# Nanobody substitutions against an Aggregatilinea HAD family phosphatase

The nanobody covers a surface of helices and loops on a HAD family phosphatase from Aggregatilinea. The patch mixes prolines, alanines and larger hydrophobic side chains with polar and charged ones.

Target sequence: MIKALILDFGGVIVRTEDYSPRLAWDRRLNLPPGSAERAVHGSEAWIQAQLGRLDDAAYWDAVAGALGLPPEQIPDFARDYFSGDRLNTELMDLVRGLRHERGLQTAILSNDRPQLAEKIRALGIEPLFDEIVISASLGVMKPNPRAYESVLAALHVAPEESVFVDDAPANIDGARVVGMHAIHFRENAGVRLGLESLLAEQGA

Starting nanobody: EVQLVESGGGLVQAGGSLRLSCVASGIPLSLFQQAWYRQPPGNERDWVATIVVDITLYADSVKGRFTVSRDNAKNTLYLQMNSLEPEDTATYYCWDQFGKIWGQGTLVTVSS

Structure prediction before any mutation:
Amino acid sequence: MIKALILDFGGVIVRTEDYSPRLAWDRRLNLPPGSAERAVHGSEAWIQAQLGRLDDAAYWDAVAGALGLPPEQIPDFARDYFSGDRLNTELMDLVRGLRHERGLQTAILSNDRPQLAEKIRALGIEPLFDEIVISASLGVMKPNPRAYESVLAALHVAPEESVFVDDAPANIDGARVVGMHAIHFRENAGVRLGLESLLAEQGA
Amino acid sequence: EVQLVESGGGLVQAGGSLRLSCVASGIPLSLFQQAWYRQPPGNERDWVATIVVDITLYADSVKGRFTVSRDNAKNTLYLQMNSLEPEDTATYYCWDQFGKIWGQGTLVTVSS
Repeated sequence: MIKALILDFGGVIVRTEDYSPRLAWDRRLNLPPGSAERAVHGSEAWIQAQLGRLDDAAYWDAVAGALGLPPEQIPDFARDYFSGDRLNTELMDLVRGLRHERGLQTAILSNDRPQLAEKIRALGIEPLFDEIVISASLGVMKPNPRAYESVLAALHVAPEESVFVDDAPANIDGARVVGMHAIHFRENAGVRLGLESLLAEQGA
Repeated sequence: EVQLVESGGGLVQAGGSLRLSCVASGIPLSLFQQAWYRQPPGNERDWVATIVVDITLYADSVKGRFTVSRDNAKNTLYLQMNSLEPEDTATYYCWDQFGKIWGQGTLVTVSS
């Protein structure tokens, strides 16, 4: 019996739909296209930050150092870098309905910096989730089994009672190794259909 | 311009060993998430192994026989395959999570 829905944040709940502000900063800094994205999300600093081994100041200092970005420009850079991100409102409506109509528990399991918690509150979606588990606060990240086990323990559900949704194939594989049902996110319709199929198998 | 190129496939007898390589260009493999997948003839692509930082994960069907590793100096991902069985026959692909790209694959045929 499915009792819980667990969602990734990046690429699922919030998706980058406009990359042009990142490319504009590459040009402004006289760097190859993609440099900003590599420094922010494709770097050792990002891996260490997701594991809770770099605080926010140290993380942004590393990003700025990699880009030759003056420290006083970090706030403007960060704002612009994330300005193309959009909340997946259709998915949030689905989550809201599942909580109300099916009584499912819901959670976020994200590989991210601790500051993600503030972003979730600022988006106004925190009330839609019973648990928010962020890798940096946990000290481990997906696809490590301990990441999934932590959110399952927090929800008091068995792996087979849960559905995990993520856009990263390796994270889906990790969830299945732990015994969770998993949906590889490509679009909202896939989540709706996959969930309906799993719930129908319960004889409802 | 990011590319992953697999090599090391071939014909091997059951019980044998092969080491597959996946050489990356245009992207550093260090510290990112990579995986090996395989596609048996006429079937869908199946997950084999994942490596991220110092964590490795394996599908049950290969656990104890296959080992995934990286050589950061050579920007190369490896899959050491021991105790090969005919059921291991497939085209093997490497995958990089950050670049969201596949290699072109290398064929492994295990004869009985």

Each substitution's effect on binding is judged computationally, and the structures too are computed rather than measured. Residues are numbered sequentially along each chain, not by an antibody scheme. Each step makes one substitution in the baseline, the best nanobody so far. The starting design has no reliably modelled position on the target.

Step 1. V52→N, in CDR2, is favored by the calculation and enters the baseline. The nanobody now takes a defined position, with N52 grazing target loop residues M141, K142 and P143. An amide plausibly suits the loop's polar backbone better than valine does.

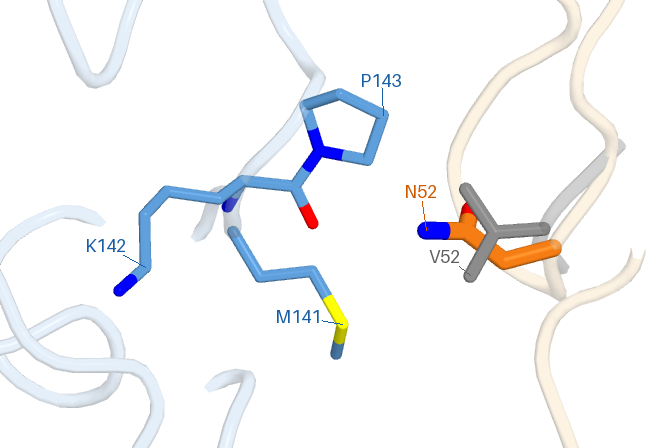
V52→N beside target M141, K142 and P143, with the old side chain gray, the new one orange and target residues blue. The close-ups each come from a single predicted structure, whose polar contacts are dashed; the text counts only contacts that most of the models share.

Step 2. I55→H, in CDR2, is predicted to weaken binding greatly, so I55 stays. Isoleucine rests against target N144, whereas the histidine variant cannot be placed with confidence. The wider, more polar ring may fit this spot poorly.

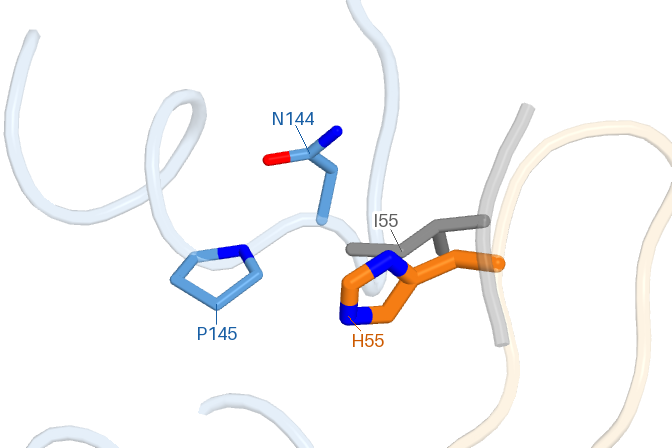
I55→H with target N144 and P145.

Step 3. T50→L, also in CDR2, lowers predicted affinity and is dropped. Threonine lightly brushes target P143 and A170, and with leucine the binding position becomes uncertain. Leucine branches farther from the backbone, which may put its bulk in an awkward place.

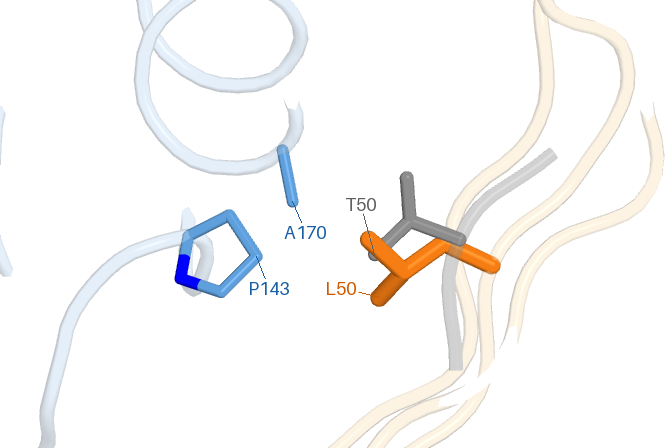
T50→L near target P143 and A170.

Step 4. For T50→I the predicted effect is positive, and isoleucine is carried forward. Threonine's glancing contacts give way to firm packing against target A170, although binder L57 loses target V177. Isoleucine probably fits because it adds hydrophobic surface while keeping threonine's β-branched shape.

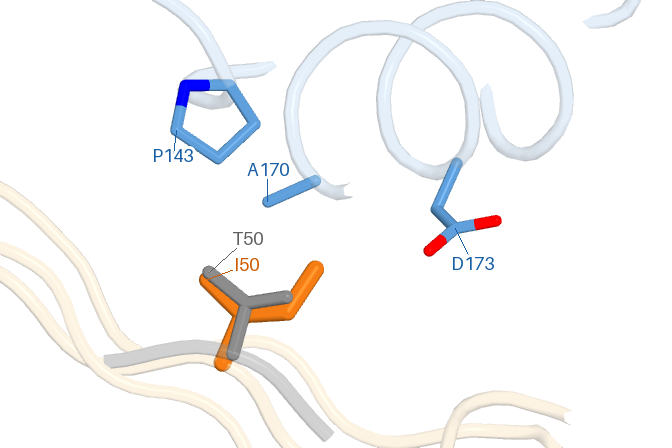
T50→I with target P143, A170 and D173.

Step 5. F98→K, in CDR3, leaves predicted affinity about the same, and the baseline keeps F98. The ring's contact with target H41 and G42 is exchanged for a salt bridge to target E37. The gain and loss appear to cancel.

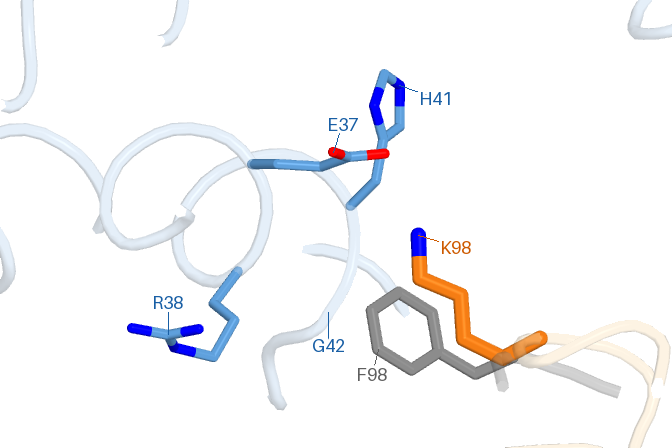
F98→K beside target E37, R38, H41 and G42.

Step 6. F32→E, in CDR1, is predicted to strengthen binding and is adopted. Phenylalanine lies against target G42, while glutamate only skims target H41 and I47. Binder L31 now meets target G42 and binder N52 settles against target M141, so the benefit may come from better seating of the surrounding loops.

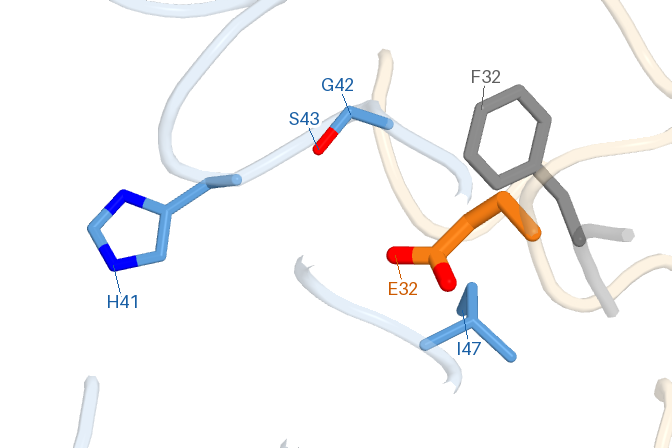
F32→E with target H41, G42, S43 and I47.

Step 7. The reversion I50→T is strongly disfavored by the calculation, and I50 remains. Both residues contact target P143 and A170, so the local partners do not explain the drop. Elsewhere, hydrogen bonds disappear between the binder G26 backbone and target R38, and between binder D54 and the target M141 backbone. These losses may outweigh any relief from separating the like charges of binder D46 and target D173.

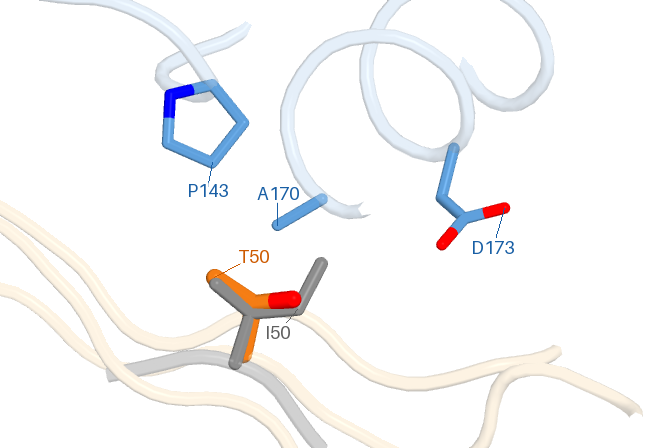
I50→T near target P143, A170 and D173.

Step 8. I50→F gives much lower predicted affinity and is discarded. The ring still meets target P143 and A170, but binder G26 and Q33 lose their hydrogen bonds to target R38 and N171, respectively, and binder L31 leaves target G42. The larger side chain seems to displace CDR1.

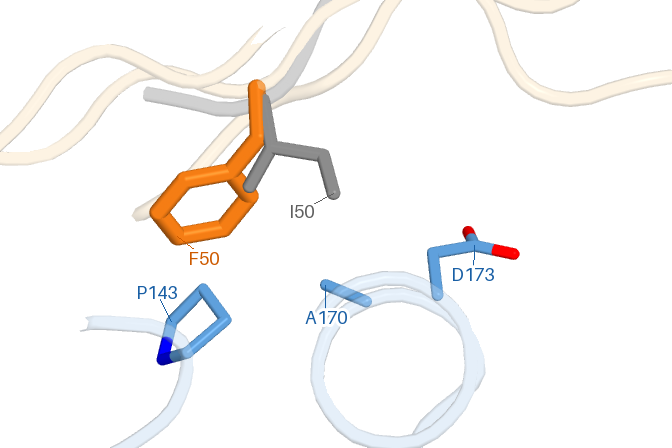
I50→F near target P143, A170 and D173.

Step 9. L57→D, in CDR2, has a large negative predicted effect, leaving the baseline unchanged. Leucine covers target P143, and with aspartate no dependable binding arrangement emerges. A proline ring offers a carboxylate no polar partner, so burying the charge is probably costly.

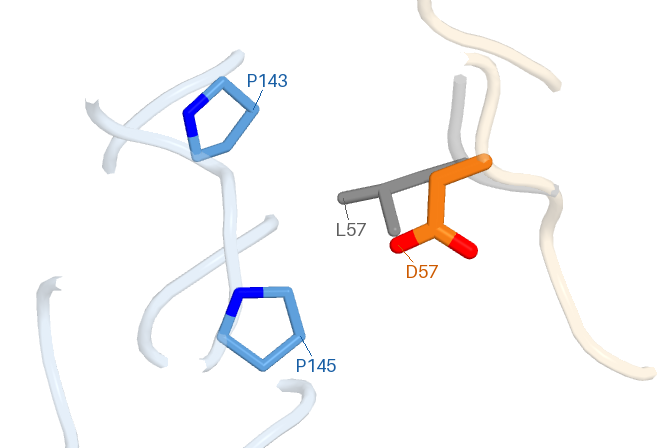
L57→D laid onto the earlier design's pose, with target P143 and P145.

Step 10. L57→V is predicted to weaken binding, and leucine is retained. Valine keeps neither the contact with target P143 nor any other lasting contact. This position apparently needs reach as well as hydrophobicity.

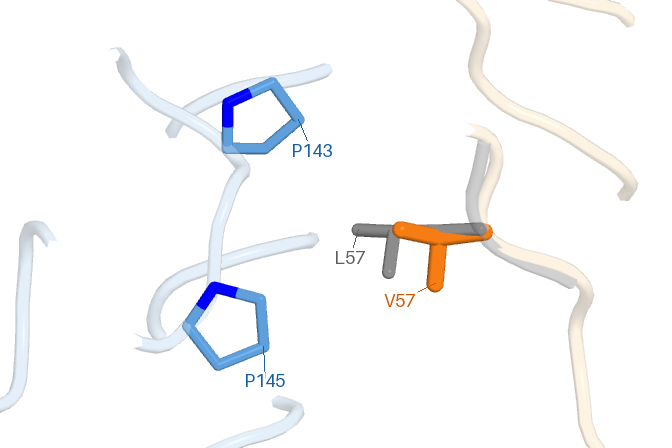
L57→V beside target P143 and P145.

Step 11. D54→Y, in CDR2, is heavily disfavored by the calculation and is set aside. Aspartate nestles among target L51, V140, M141 and N144, hydrogen bonding to N144 and the M141 backbone. The tyrosine variant has no clear placement, suggesting that a bulky ring cannot reproduce this compact polar fit.

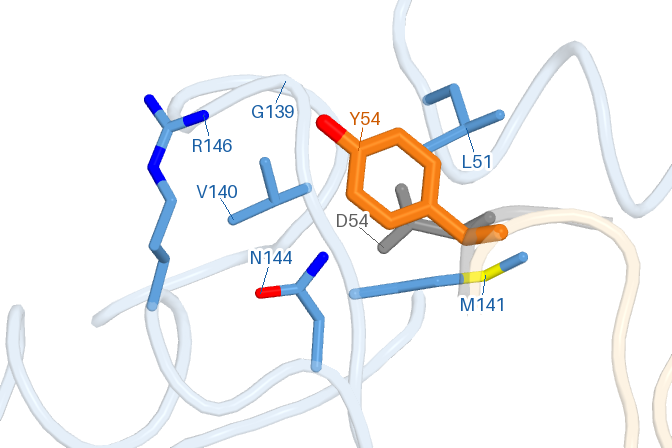
D54→Y among target L51, V140, M141 and N144.

Step 12. F98→K, now on a baseline carrying E32, lowers predicted affinity and is not kept. Here phenylalanine spans target E37, R38, H41 and G42. Lysine retains only H41 and a salt bridge to E37, and binder framework residue Y37 loses its hydrogen bond to the target P169 backbone. The ring covers more surface than in step 5, which may be why replacing it now has a cost.

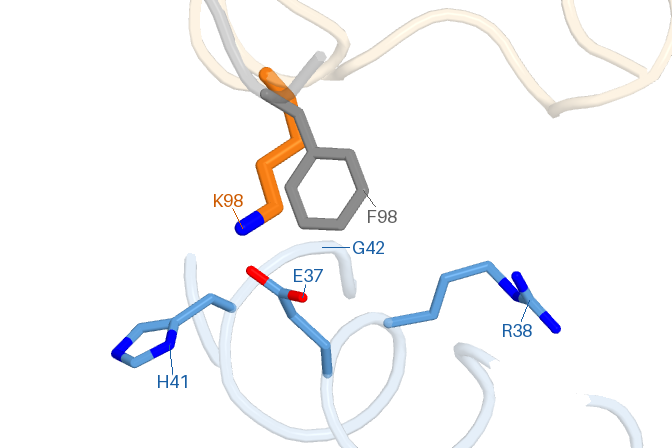
F98→K with target E37, R38, H41 and G42.

Step 13. I27→R, in CDR1, raises predicted affinity and joins the baseline. Neither side chain consistently touches the target, so the effect is probably indirect. Binder L31 moves from target G42 to I47, binder E32 gains a hydrogen bond to target Q50, and binder V53 meets target M141. The hydrogen bonds from binder G26 and Q33 to target R38 and N171 are lost, so they appear dispensable in this arrangement.

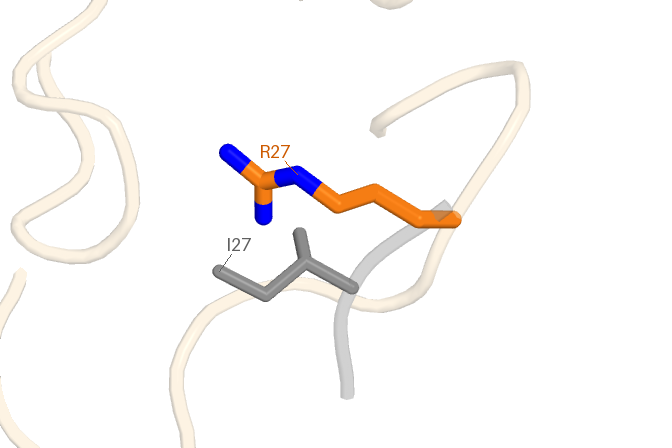
I27→R, with no target residue close enough to be drawn.

Step 14. The reversion E32→F is predicted to weaken binding sharply, so E32 stays. Hydrogen bonds to target W46 and Q50 are replaced by nonpolar contact with target I47. Binder I50 and D54 gain target P143 and L51, respectively, but binder V53 loses target M141, and binder W95 leaves target A168 and A170. Glutamate's polar bonds may help orient the wider interface.

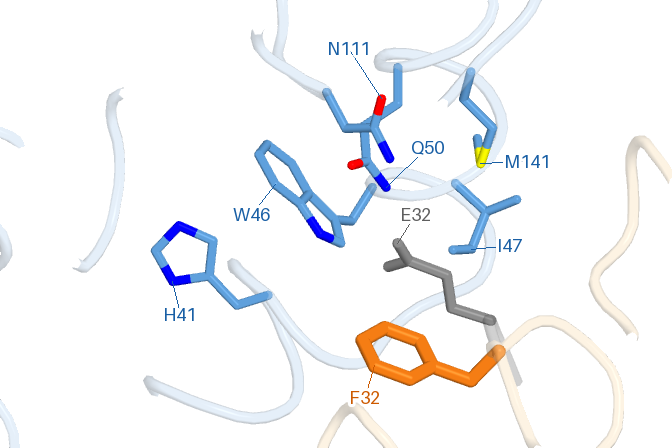
E32→F among target H41, W46, I47, Q50 and M141.

Step 15. With D54→F the predicted effect is strongly negative, and the baseline stands. Aspartate touches target V140 and hydrogen bonds to target N144 and the M141 backbone, while the phenylalanine variant cannot be reliably positioned. Together with step 11, this suggests that the site needs a small hydrogen bond acceptor.

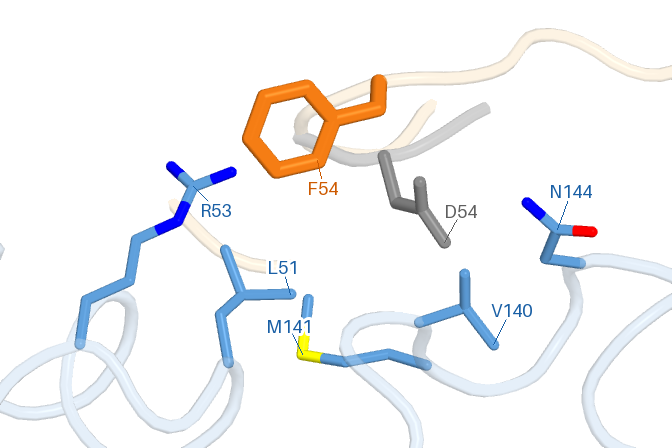
D54→F with target L51, V140, M141 and N144.

Step 16. Q33→M, in CDR1, is favored by the calculation and is carried forward. Glutamine only brushes target K142, P143, A170 and N171, whereas methionine sits closely against P143 and A170. Binder E32 also gains target M141, while binder V53 loses it and binder D54 packs less closely with target N144. A flexible hydrophobic chain likely suits the proline and alanine better than an amide does.

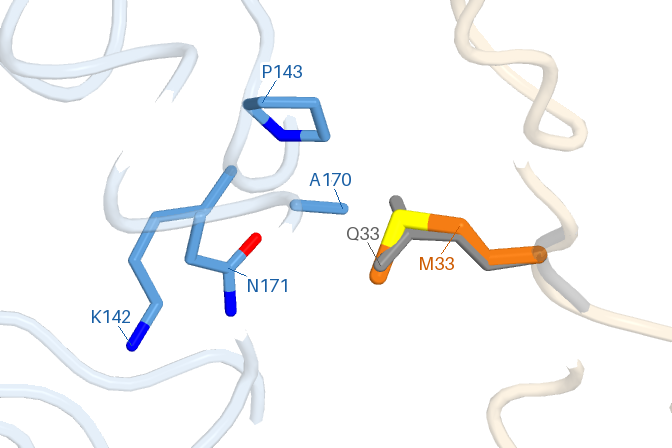
Q33→M beside target K142, P143, A170 and N171.

Step 17. I55→T is roughly neutral in the calculation, and I55 is retained. Isoleucine lies against target N144 and P145. Threonine gives up P145 but keeps N144 and adds a hydrogen bond to it. Binder N52 gains target P143, while binder D54 loses its own hydrogen bond to N144 and binder K100 leaves target A168. The exchanges seem to balance.

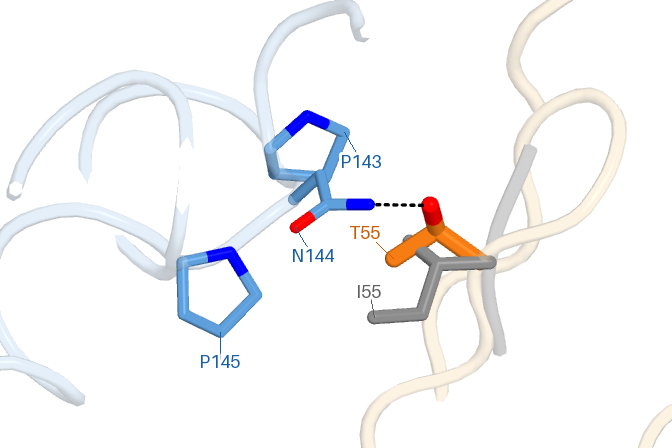
I55→T with target P143, N144 and P145.

The best design is the one from step 16, carrying I27→R + F32→E + Q33→M + T50→I + V52→N. Its predicted affinity is far higher than that of the start, and its interface is modelled with confidence.

Final nanobody: EVQLVESGGGLVQAGGSLRLSCVASGRPLSLEMQAWYRQPPGNERDWVAIINVDITLYADSVKGRFTVSRDNAKNTLYLQMNSLEPEDTATYYCWDQFGKIWGQGTLVTVSS

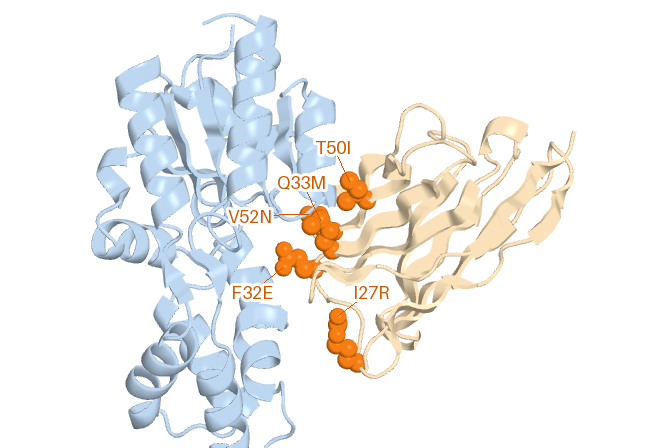
The final complex, with the target pale blue, the binder pale orange and side chains that differ from the start as orange spheres.

The predictions favor hydrophobic side chains of particular shapes over target P143, P145 and A170: flexible methionine at binder position 33, β-branched isoleucine at 50 and leucine at 57. Polar contacts lie alongside. Binder N52 hydrogen bonds to the target K142 backbone, binder D54 to target N144 and the M141 backbone, and binder E32 to target Q50. Position 55 accepts isoleucine or threonine, both β-branched, and arginine is favored at 27 without a direct contact.

Aromatic residues complete the modelled interface. Binder F98 covers target E37, R38, H41 and G42, while binder Y37, W47, W95 and W102 line the target stretch from A168 to V177. Binder K100 adds a salt bridge to target D167. Of these, only F98 is tested by substitution.

The predictions disfavor aromatic rings at binder positions 32, 50 and 54, histidine at 55, leucine or threonine at 50, and valine or aspartate at 57. They also give no reason to trade the ring at 98 for a lysine salt bridge.